Scientist: The target is a 2'-5' RNA ligase family protein from Adhaeribacter: MVAVVSLLDAKHTRMVNEIIADLERIFGLKGVKITADPHITWLICEVEKLTELKSYLKEVAGQTTSVQVKTTGIGIFTGEHPVIFVPVIRADGFNQVHAELFRGIRTFSRQTVNFYDPDNWVPHISLALRDTTSDLLPQIVQYLNQRTYNWKIQLDNISILKNEANQYLLDETYMFANSVKVG

The starting nanobody, numbered sequentially, is: QVQLQESGGGLVQAGDSLRLSCAASGRTDDNYYMGWFRQAPGKEREFVAASGSGTNYADSVKGRFTISRNNAKNTVYLQMNSLKPEDTAVYYCVATVLKAKNPGDIVESEYYWGQGTQVTVSS

Structure prediction before any mutation:
């Protein structure tokens, strides 16, 4: 299993990490830390041809100019262990990158995870998962509602996270064309 | 929780065609994918084809093998054309059930294997 993601810019990485740290300090929530730094997931796949996938992703990144995305609010994927996240708005440019990645990644993969297919995809930045409970949810929402989540995030990379021992760890990062940013 | 039954194997000549079938019973969630692996004598089990969000093939079978699926019967087919002696193997049907309740959760895969069907391609 690999996840194809974009890491956030430095500013928003710090902001999300501060929120995650606060959720740990206040509620004991650590589940989100089994993934790499804050990111937006494009696709998750069972890879057949990893070397070719990497070459493809490097080529796509080199042909992609920086993508600005907007976020708003907080969202919840409901259930026994709710996922709490910042939703990402699906604007045309963001959707076009996703559609290209979906088309190409399937040629190097045994399977893709259908939650990330174009018709199912709800792009998001995770704040808490796995160790959340229904009992804590009202308090978490009350705490998070003290902030706004209307962000403009510059995406400048495609990155690979590898699943190793139930953790998604950063493997490689490919920068977009003209991805010069204020750090 | 998923049970798989392969059929359609046998002995054929090089250049012949053969069609494998695999019927699944049990759980039929939208998250489950079906496919084929094979294992030749003295070799590791290798990927052949999968049917899920789309289709994928091993390079060694592209253009010769076609995977198709009848969702109403929960059955996957492998049409094998232009068979070669190196295609001789036990062919295993596989079903994968994804264990994730939400898009943001860690995705875990469970694999269910059939008993296998022998395909022998003589020169």
């Amino acid at each position: 299993m690999v996840a194809v993601v974009s890491l956030l810019d430095a500013k928003h990485t710090r902001m999300v990490n501060e929120i995650i740290a606060d959720l740990e300090r206040i509620f004991g929530l650590k589940g989100v830390k089994i993934t790499a730094d804050p990111h937006i997931t494009w696709l998750i796949c069972e890879v057949e041809k990893l070397t070719e996938l990497k070459s493809y992703l490097k080529e796509v990144a080199g042909q992609t100019t920086s993508v600005q995305v907007k976020t708003t609010g907080i969202g919840i994927f409901t259930g026994e262990h709710p996922v709490i996240f910042v939703p990402v708005i699906r604007a045309d440019g963001f959707n076009q990158v996703h559609a290209e990645l979906f088309r190409g990644i399937r040629t190097f993969s045994r399977q893709t995870v259908n939650f990330y297919d174009p018709d199912n995809w709800v792009p998001h930045i995770s704040l808490a998962l796995r160790d959340t409970t229904s009992d804590l949810l009202p308090q978490i929402v009350q705490y998070l509602n003290q902030r706004t989540y209307n962000w403009k995030i510059q995406l400048d990379n495609i990155s690979i996270l590898k699943n190793e021992a139930n953790q998604y760890l950063l493997d490689e990062t490919y920068m977009f064309a003209n991805s010069v940013k204020v750090g | 929780q998923v049970q798989l039954q392969e059929s359609g194997g046998g002995l054929v000549q090089a250049g012949d065609s053969l069609r494998l079938s695999c019927a699944a019973s049990g759980r039929t969630d939208d998250n489950y994918y079906m496919g084929w692996f094979r294992q030749a004598p003295g070799k590791e089990r290798e990927f052949v084809a999968a049917s899920g969000s789309g289709t994928n093939y091993a390079d060694s079978v592209k253009g010769r093998f076609t995977i198709s699926r009848n969702n109403a019967k929960n059955t996957v087919y492998l049409q094998m054309n232009s068979l070669k002696p190196e295609d001789t193997a036990v062919y295993y049907c596989v079903a994968t059930v994804l264990k994730a309740k939400n898009p943001g959760d860690i995705v875990e895969s469970e694999y269910y294997w059939g008993q296998g069907t022998q395909v022998t391609v003589s020169s």

Colleague: All structures and binding effects here are computed from modelled interfaces rather than measured.

Scientist: What do Y33E, N102D and V107I do together?

Colleague: They are predicted to destabilize the complex. Y33 in CDR1 rests on target Q111, while in CDR3 N102 lies against target F77 and V83, and V107 against M1 and V113. New charges may suit these surfaces poorly, but the mutant has no reliable pose to check.

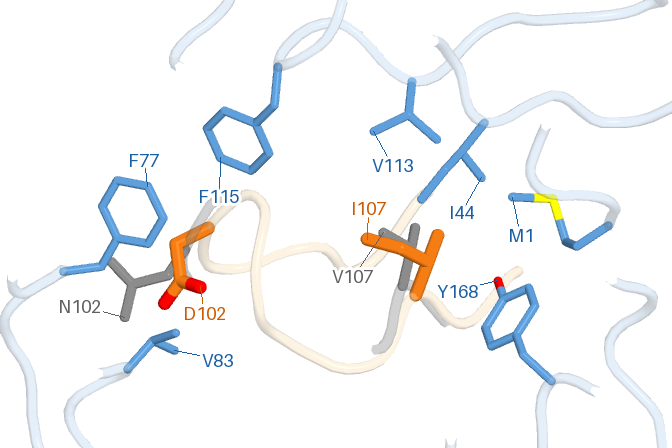
V107I and N102D near target M1, F77, V83 and V113, with old side chains gray, new ones orange and target residues blue. The close-ups each come from a single predicted structure, whose polar contacts are dashed; some don't hold up in repeat predictions, and the text doesn't count them.

Scientist: And S53N with S109P?

Colleague: Predicted binding is essentially unchanged, so the start remains the reference. N53 in CDR2 keeps serine's hydrogen bonds to target R106 and T112. In CDR3, P109 trades a hydrogen bond to target E46 for packing on M1.

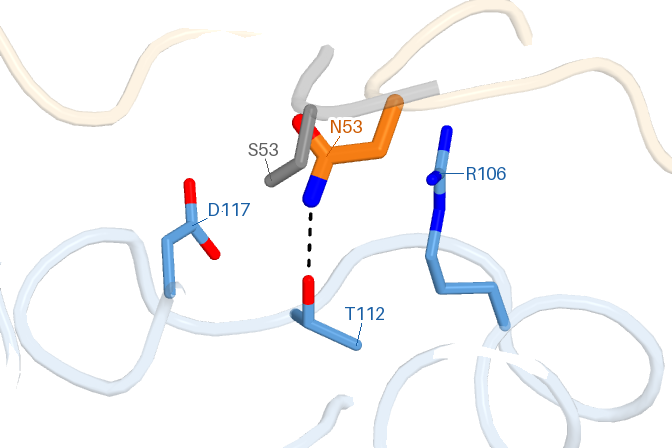
S53N with target R106, T112 and D117.

Scientist: What about Y33L, A100F and K101R?

Colleague: The modelled interface deteriorates, and the pose becomes uncertain. Leucine cannot make tyrosine's hydrogen bond to the target T112 backbone, which may matter. The binder's A100 and K101 only graze target F115.

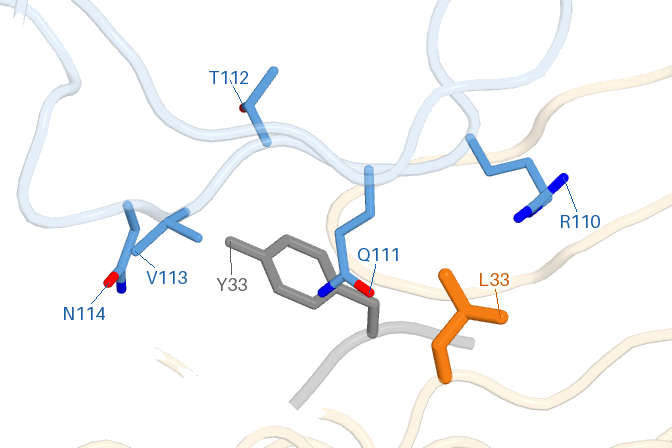
Y33L with target R110 through N114.

Scientist: How do S53P, T55V and D105N fare?

Colleague: This mutant is predicted to bind more weakly, with no dependable placement. Proline lacks the hydroxyl that S53 offers target T112, a possible cost, since the binder's T55 and D105 contribute little contact.

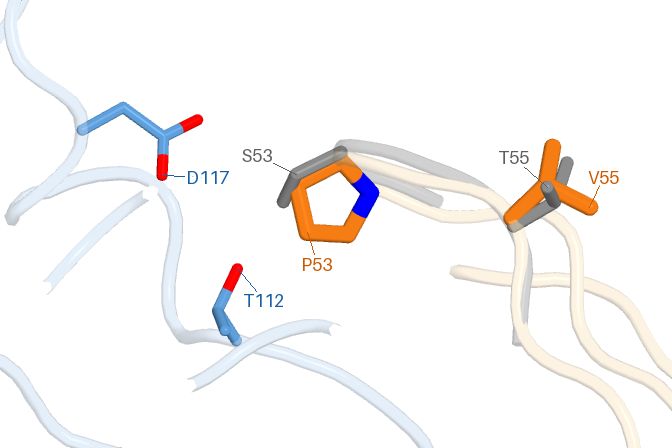
S53P and T55V laid onto the earlier pose, near target T112 and D117.

Scientist: Take N56R, D59Y and S109H.

Colleague: Predicted binding is reduced. The edits replace N56, which hydrogen-bonds to the target backbone at R106 and S109; D59, which salt-bridges target K49; and the serine bonded to target E46. Where the larger side chains would settle is unclear.

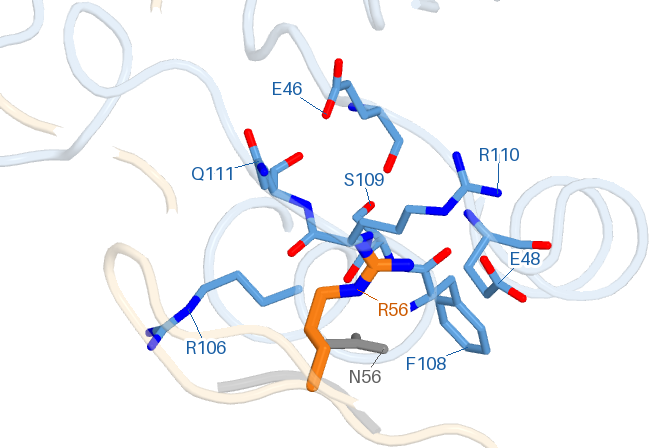
N56R laid onto the earlier pose, near target E48, R106, S109 and R110.

Scientist: What happens with N31K, P103L and D105S?

Colleague: They are expected to reduce affinity, and no convincing pose emerges. N31 hydrogen-bonds to target N114, and P103 nestles against target F77 and F115. Losing proline's rigid ring might loosen that fit.

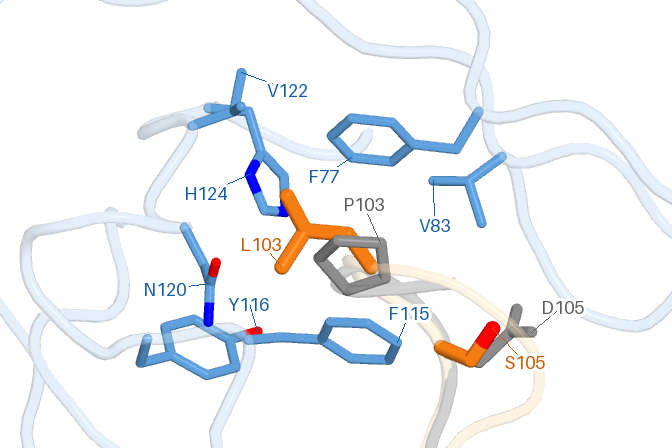
P103L and D105S near target F77, V83, F115 and Y116.

Scientist: And D30K with D59M?

Colleague: The pair is predicted to destabilize the complex, leaving its geometry unresolved. D30 has no stable partner, but methionine cannot keep D59's salt bridge to target K49, a plausible loss.

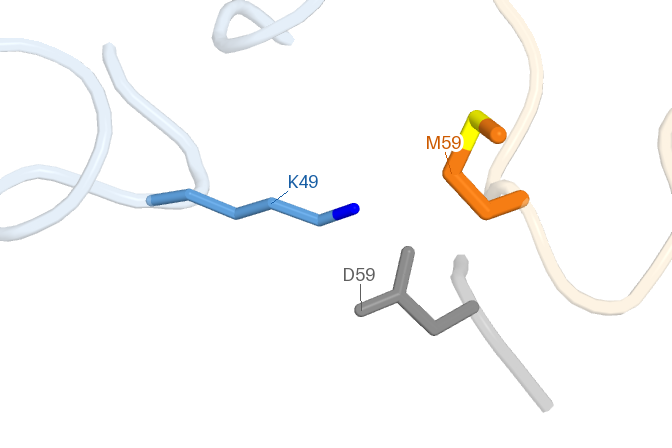
D59M beside target K49.

Scientist: How about G54E, N102L and G104L?

Colleague: The modelled interface deteriorates, without a trustworthy pose. Leucine cannot reproduce N102's hydrogen bond to the target T78 backbone. G104 skims target residues including V83, H124 and L129, so it may have little room to grow.

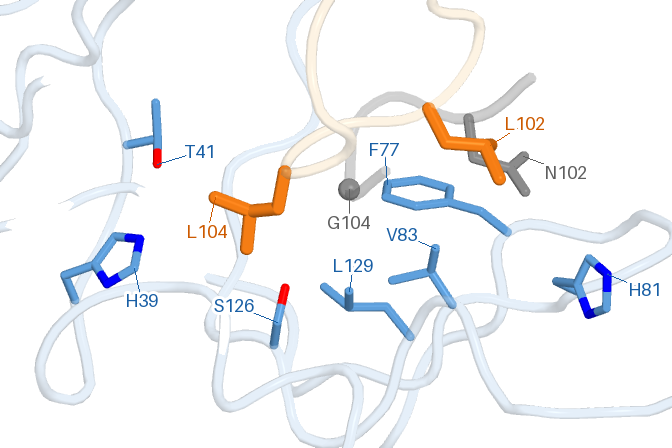
G104L and N102L near target F77, V83, S126 and L129.

Scientist: What do N56D and V107I give?

Colleague: Predicted binding is improved, making this the reference. I107 keeps valine's packing on target M1 and V113 and also reaches I44, as suits a slightly larger hydrophobic group. D56 gives up asparagine's contacts. The pose shifts too, bringing Y33 onto target R110, so neither edit can take sole credit.

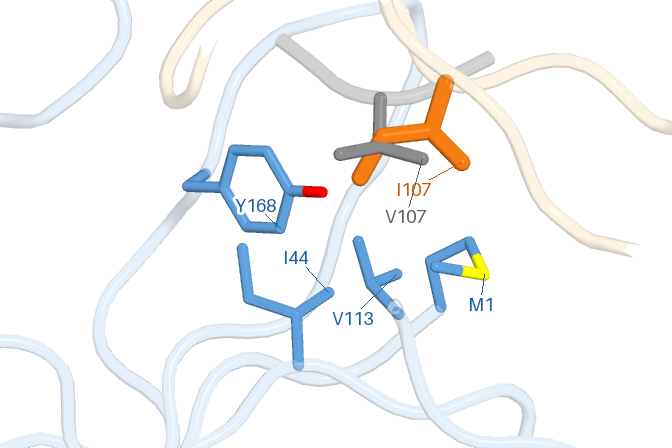
V107I with target M1, I44, V113 and Y168.

Scientist: From there, what about N31R, A100L and G104S?

Colleague: That mutant is predicted to bind far more weakly. In the reference, the backbones of N31 and G104 hydrogen-bond to target Q111 and R130 respectively, and A100 brushes F115. All three grow, but with the pose undetermined, the contacts cannot explain so large a drop.

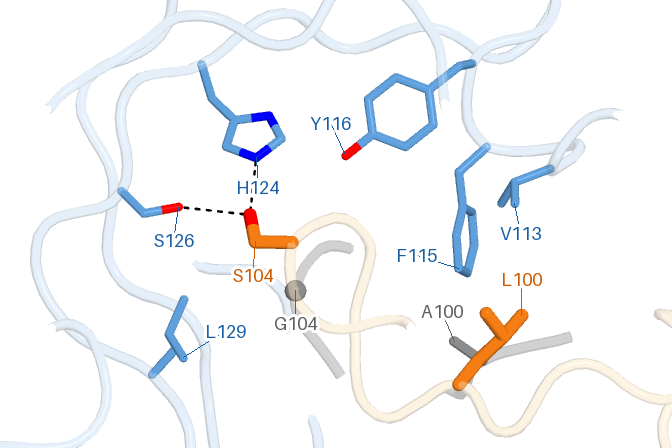
G104S and A100L near target F115, Y116, H124 and L129.

Scientist: And S53D, G54R and I106P?

Colleague: These are expected to enhance affinity and are carried forward. S53 bonds to target E48 in the outgoing reference, whereas D53 salt-bridges target R106 and hydrogen-bonds along S109 to T112, a basic, polar stretch that plausibly suits a carboxylate. R54 turns a glancing contact into a hydrogen bond to the target T107 backbone, despite nearby K49's like charge. P106 packs against target R130, which isoleucine only grazes.

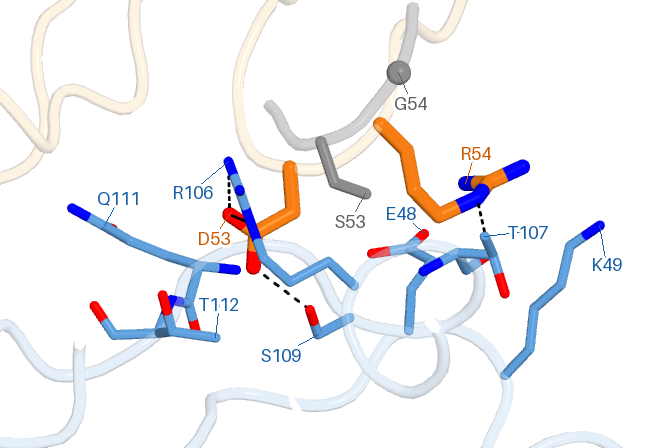
S53D and G54R, with the old binder laid onto the new pose, near target K49, R106, T107 and T112.

Scientist: What comes of D56T with D105N?

Colleague: Predicted binding is reduced. T56 removes a like charge beside target E48 and hydrogen-bonds to R110, which looks helpful, and N105 stays peripheral. The cost may lie elsewhere, as N31 loses its bonds to target Q111 and D117.

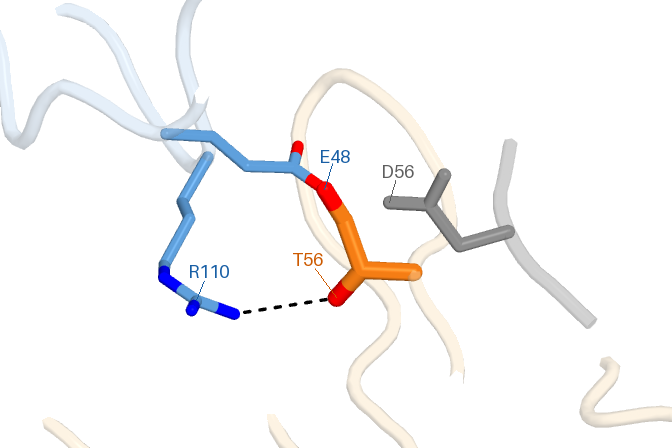
D56T with target E48 and R110.

Scientist: How do E108N, S109P and Y111D behave?

Colleague: The modelled interface improves, and this becomes the reference. None of the replaced CDR3 residues holds a steady contact. Now P109 packs on target M1, N108 brushes N163 and N166, and D111 stays free. Elsewhere, Y33 bonds to target E46 and N31 moves onto V113 and N114. S109P made no clear difference alongside S53N, so its partners or the changed pose may matter.

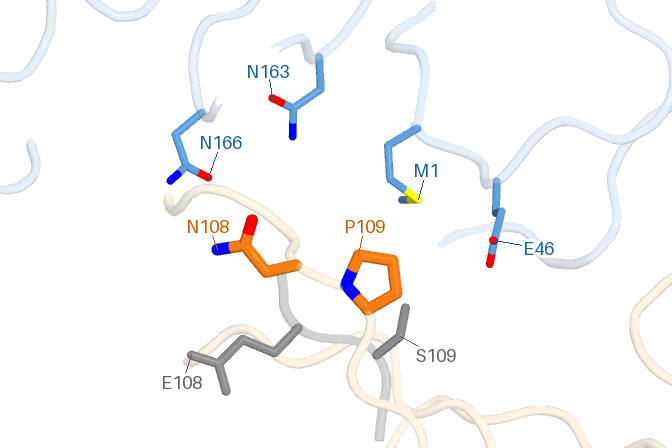
S109P and E108N near target M1, E46, N163 and N166.

Scientist: What about G52D, D56Y and P103Q?

Colleague: They are predicted to destabilize the complex. Q103 retains proline's aromatic neighbours and adds hydrogen bonds to the target backbone, while D52, like glycine, makes little contact. But Y56 forfeits the salt bridge D56 now makes with target R110, and the pose shifts, pulling N31 off V113 and N114. Those losses may outweigh the gains.

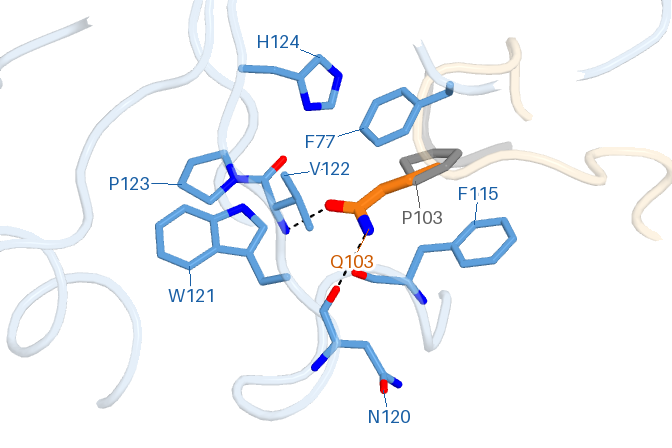
P103Q near target F77, F115, N120, W121 and V122.

Scientist: And R54D, D56Y and I107Y?

Colleague: Affinity is expected to fall sharply. D54 swaps arginine's bond to target T107 for a salt bridge with R106. Y56 again loses the bridge to target R110, and Y107 leaves M1. The binder repositions and N31 loses its hold, so the new contacts may come at the expense of overall fit.

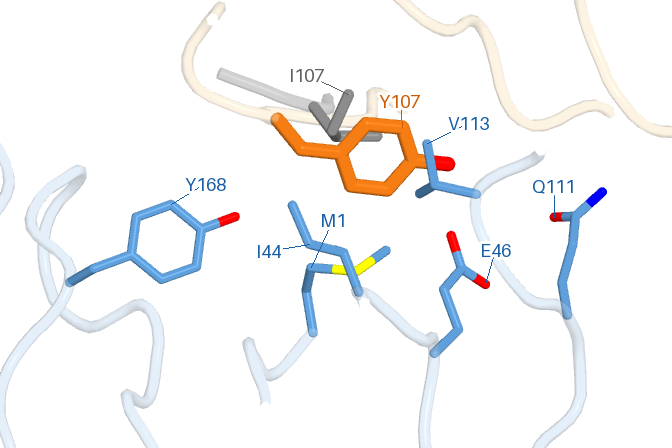
I107Y near target M1, I44, V113 and Y168.

Scientist: What do D53E, T96N and G104D do?

Colleague: The modelled interface deteriorates markedly. E53 keeps the salt bridge to target R106 but drops aspartate's bonds to Q111 and the T112 backbone. N96 gains a backbone bond to target Q111. D104 bonds to target H124 and S126, yet puts a charge against hydrophobic V83 and L129, which may be costly. Y33 also loses target E46.

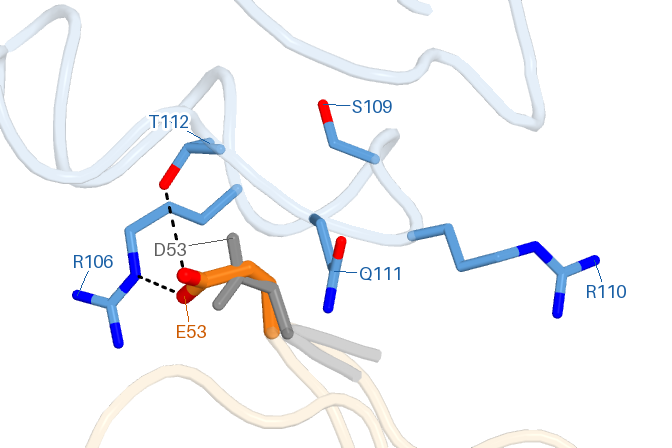
D53E with target R106 and S109 through T112.

Scientist: And N31D, D56S and I107V?

Colleague: This mutant is predicted to bind more weakly. D31 still bonds to target N114 but leaves V113. S56 replaces the salt bridge with hydrogen bonds to target E48 and R110, and V107 keeps isoleucine's hydrophobic partners. The lost charge pairing may contribute, though no edit is isolated.

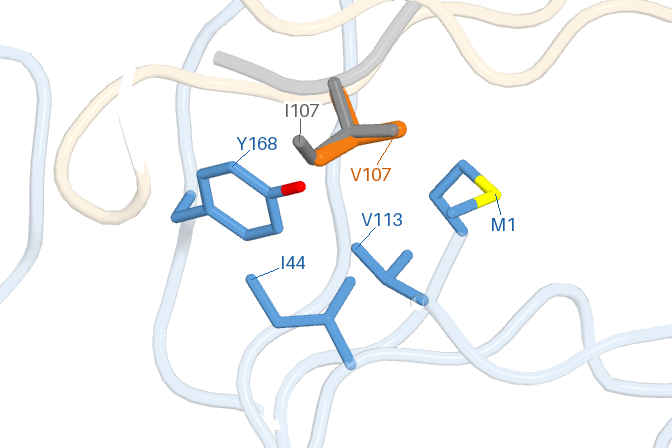
I107V with target M1, I44, V113 and Y168.

Scientist: Which design comes out best overall?

Colleague: The one carrying S53D, G54R, N56D, I106P, V107I, E108N, S109P and Y111D. It is predicted to bind far more tightly than the start, with moderate confidence in its interface: QVQLQESGGGLVQAGDSLRLSCAASGRTDDNYYMGWFRQAPGKEREFVAASGDRTDYADSVKGRFTISRNNAKNTVYLQMNSLKPEDTAVYYCVATVLKAKNPGDPINPEDYWGQGTQVTVSS

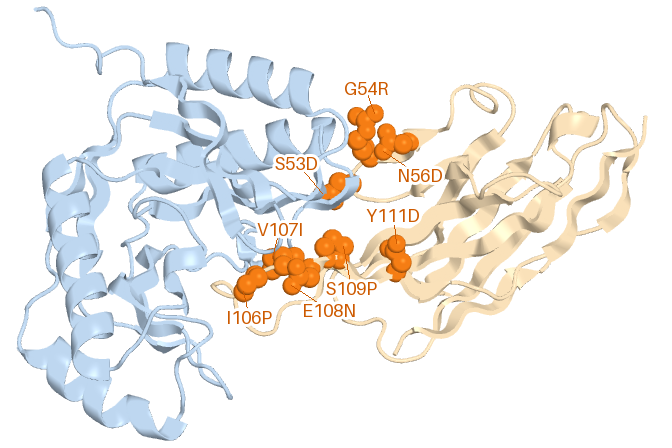
The final complex, with the target pale blue, the binder pale orange and changed side chains as orange spheres.

Scientist: So what does this target want from a binder?

Colleague: The predictions favor short acidic side chains at binder positions 53 and 56, facing target R106 and R110, with R54 reaching the T107 backbone. They favor keeping N31 against target V113 and N114, and Y33 against E46, R110 and Q111. In CDR3, they favor N102 bonded to the target T78 backbone and compact nonpolar residues: P103 on target F77 and F115, P106 on I34 and R130, I107 on M1, I44 and V113, and P109 on M1.

They disfavor mutants that enlarge G104, replace N31, Y33 or P103, or remove D56's charge, and extra contacts that displace existing ones. Since the edits always come in groups, each single-position preference remains an inference.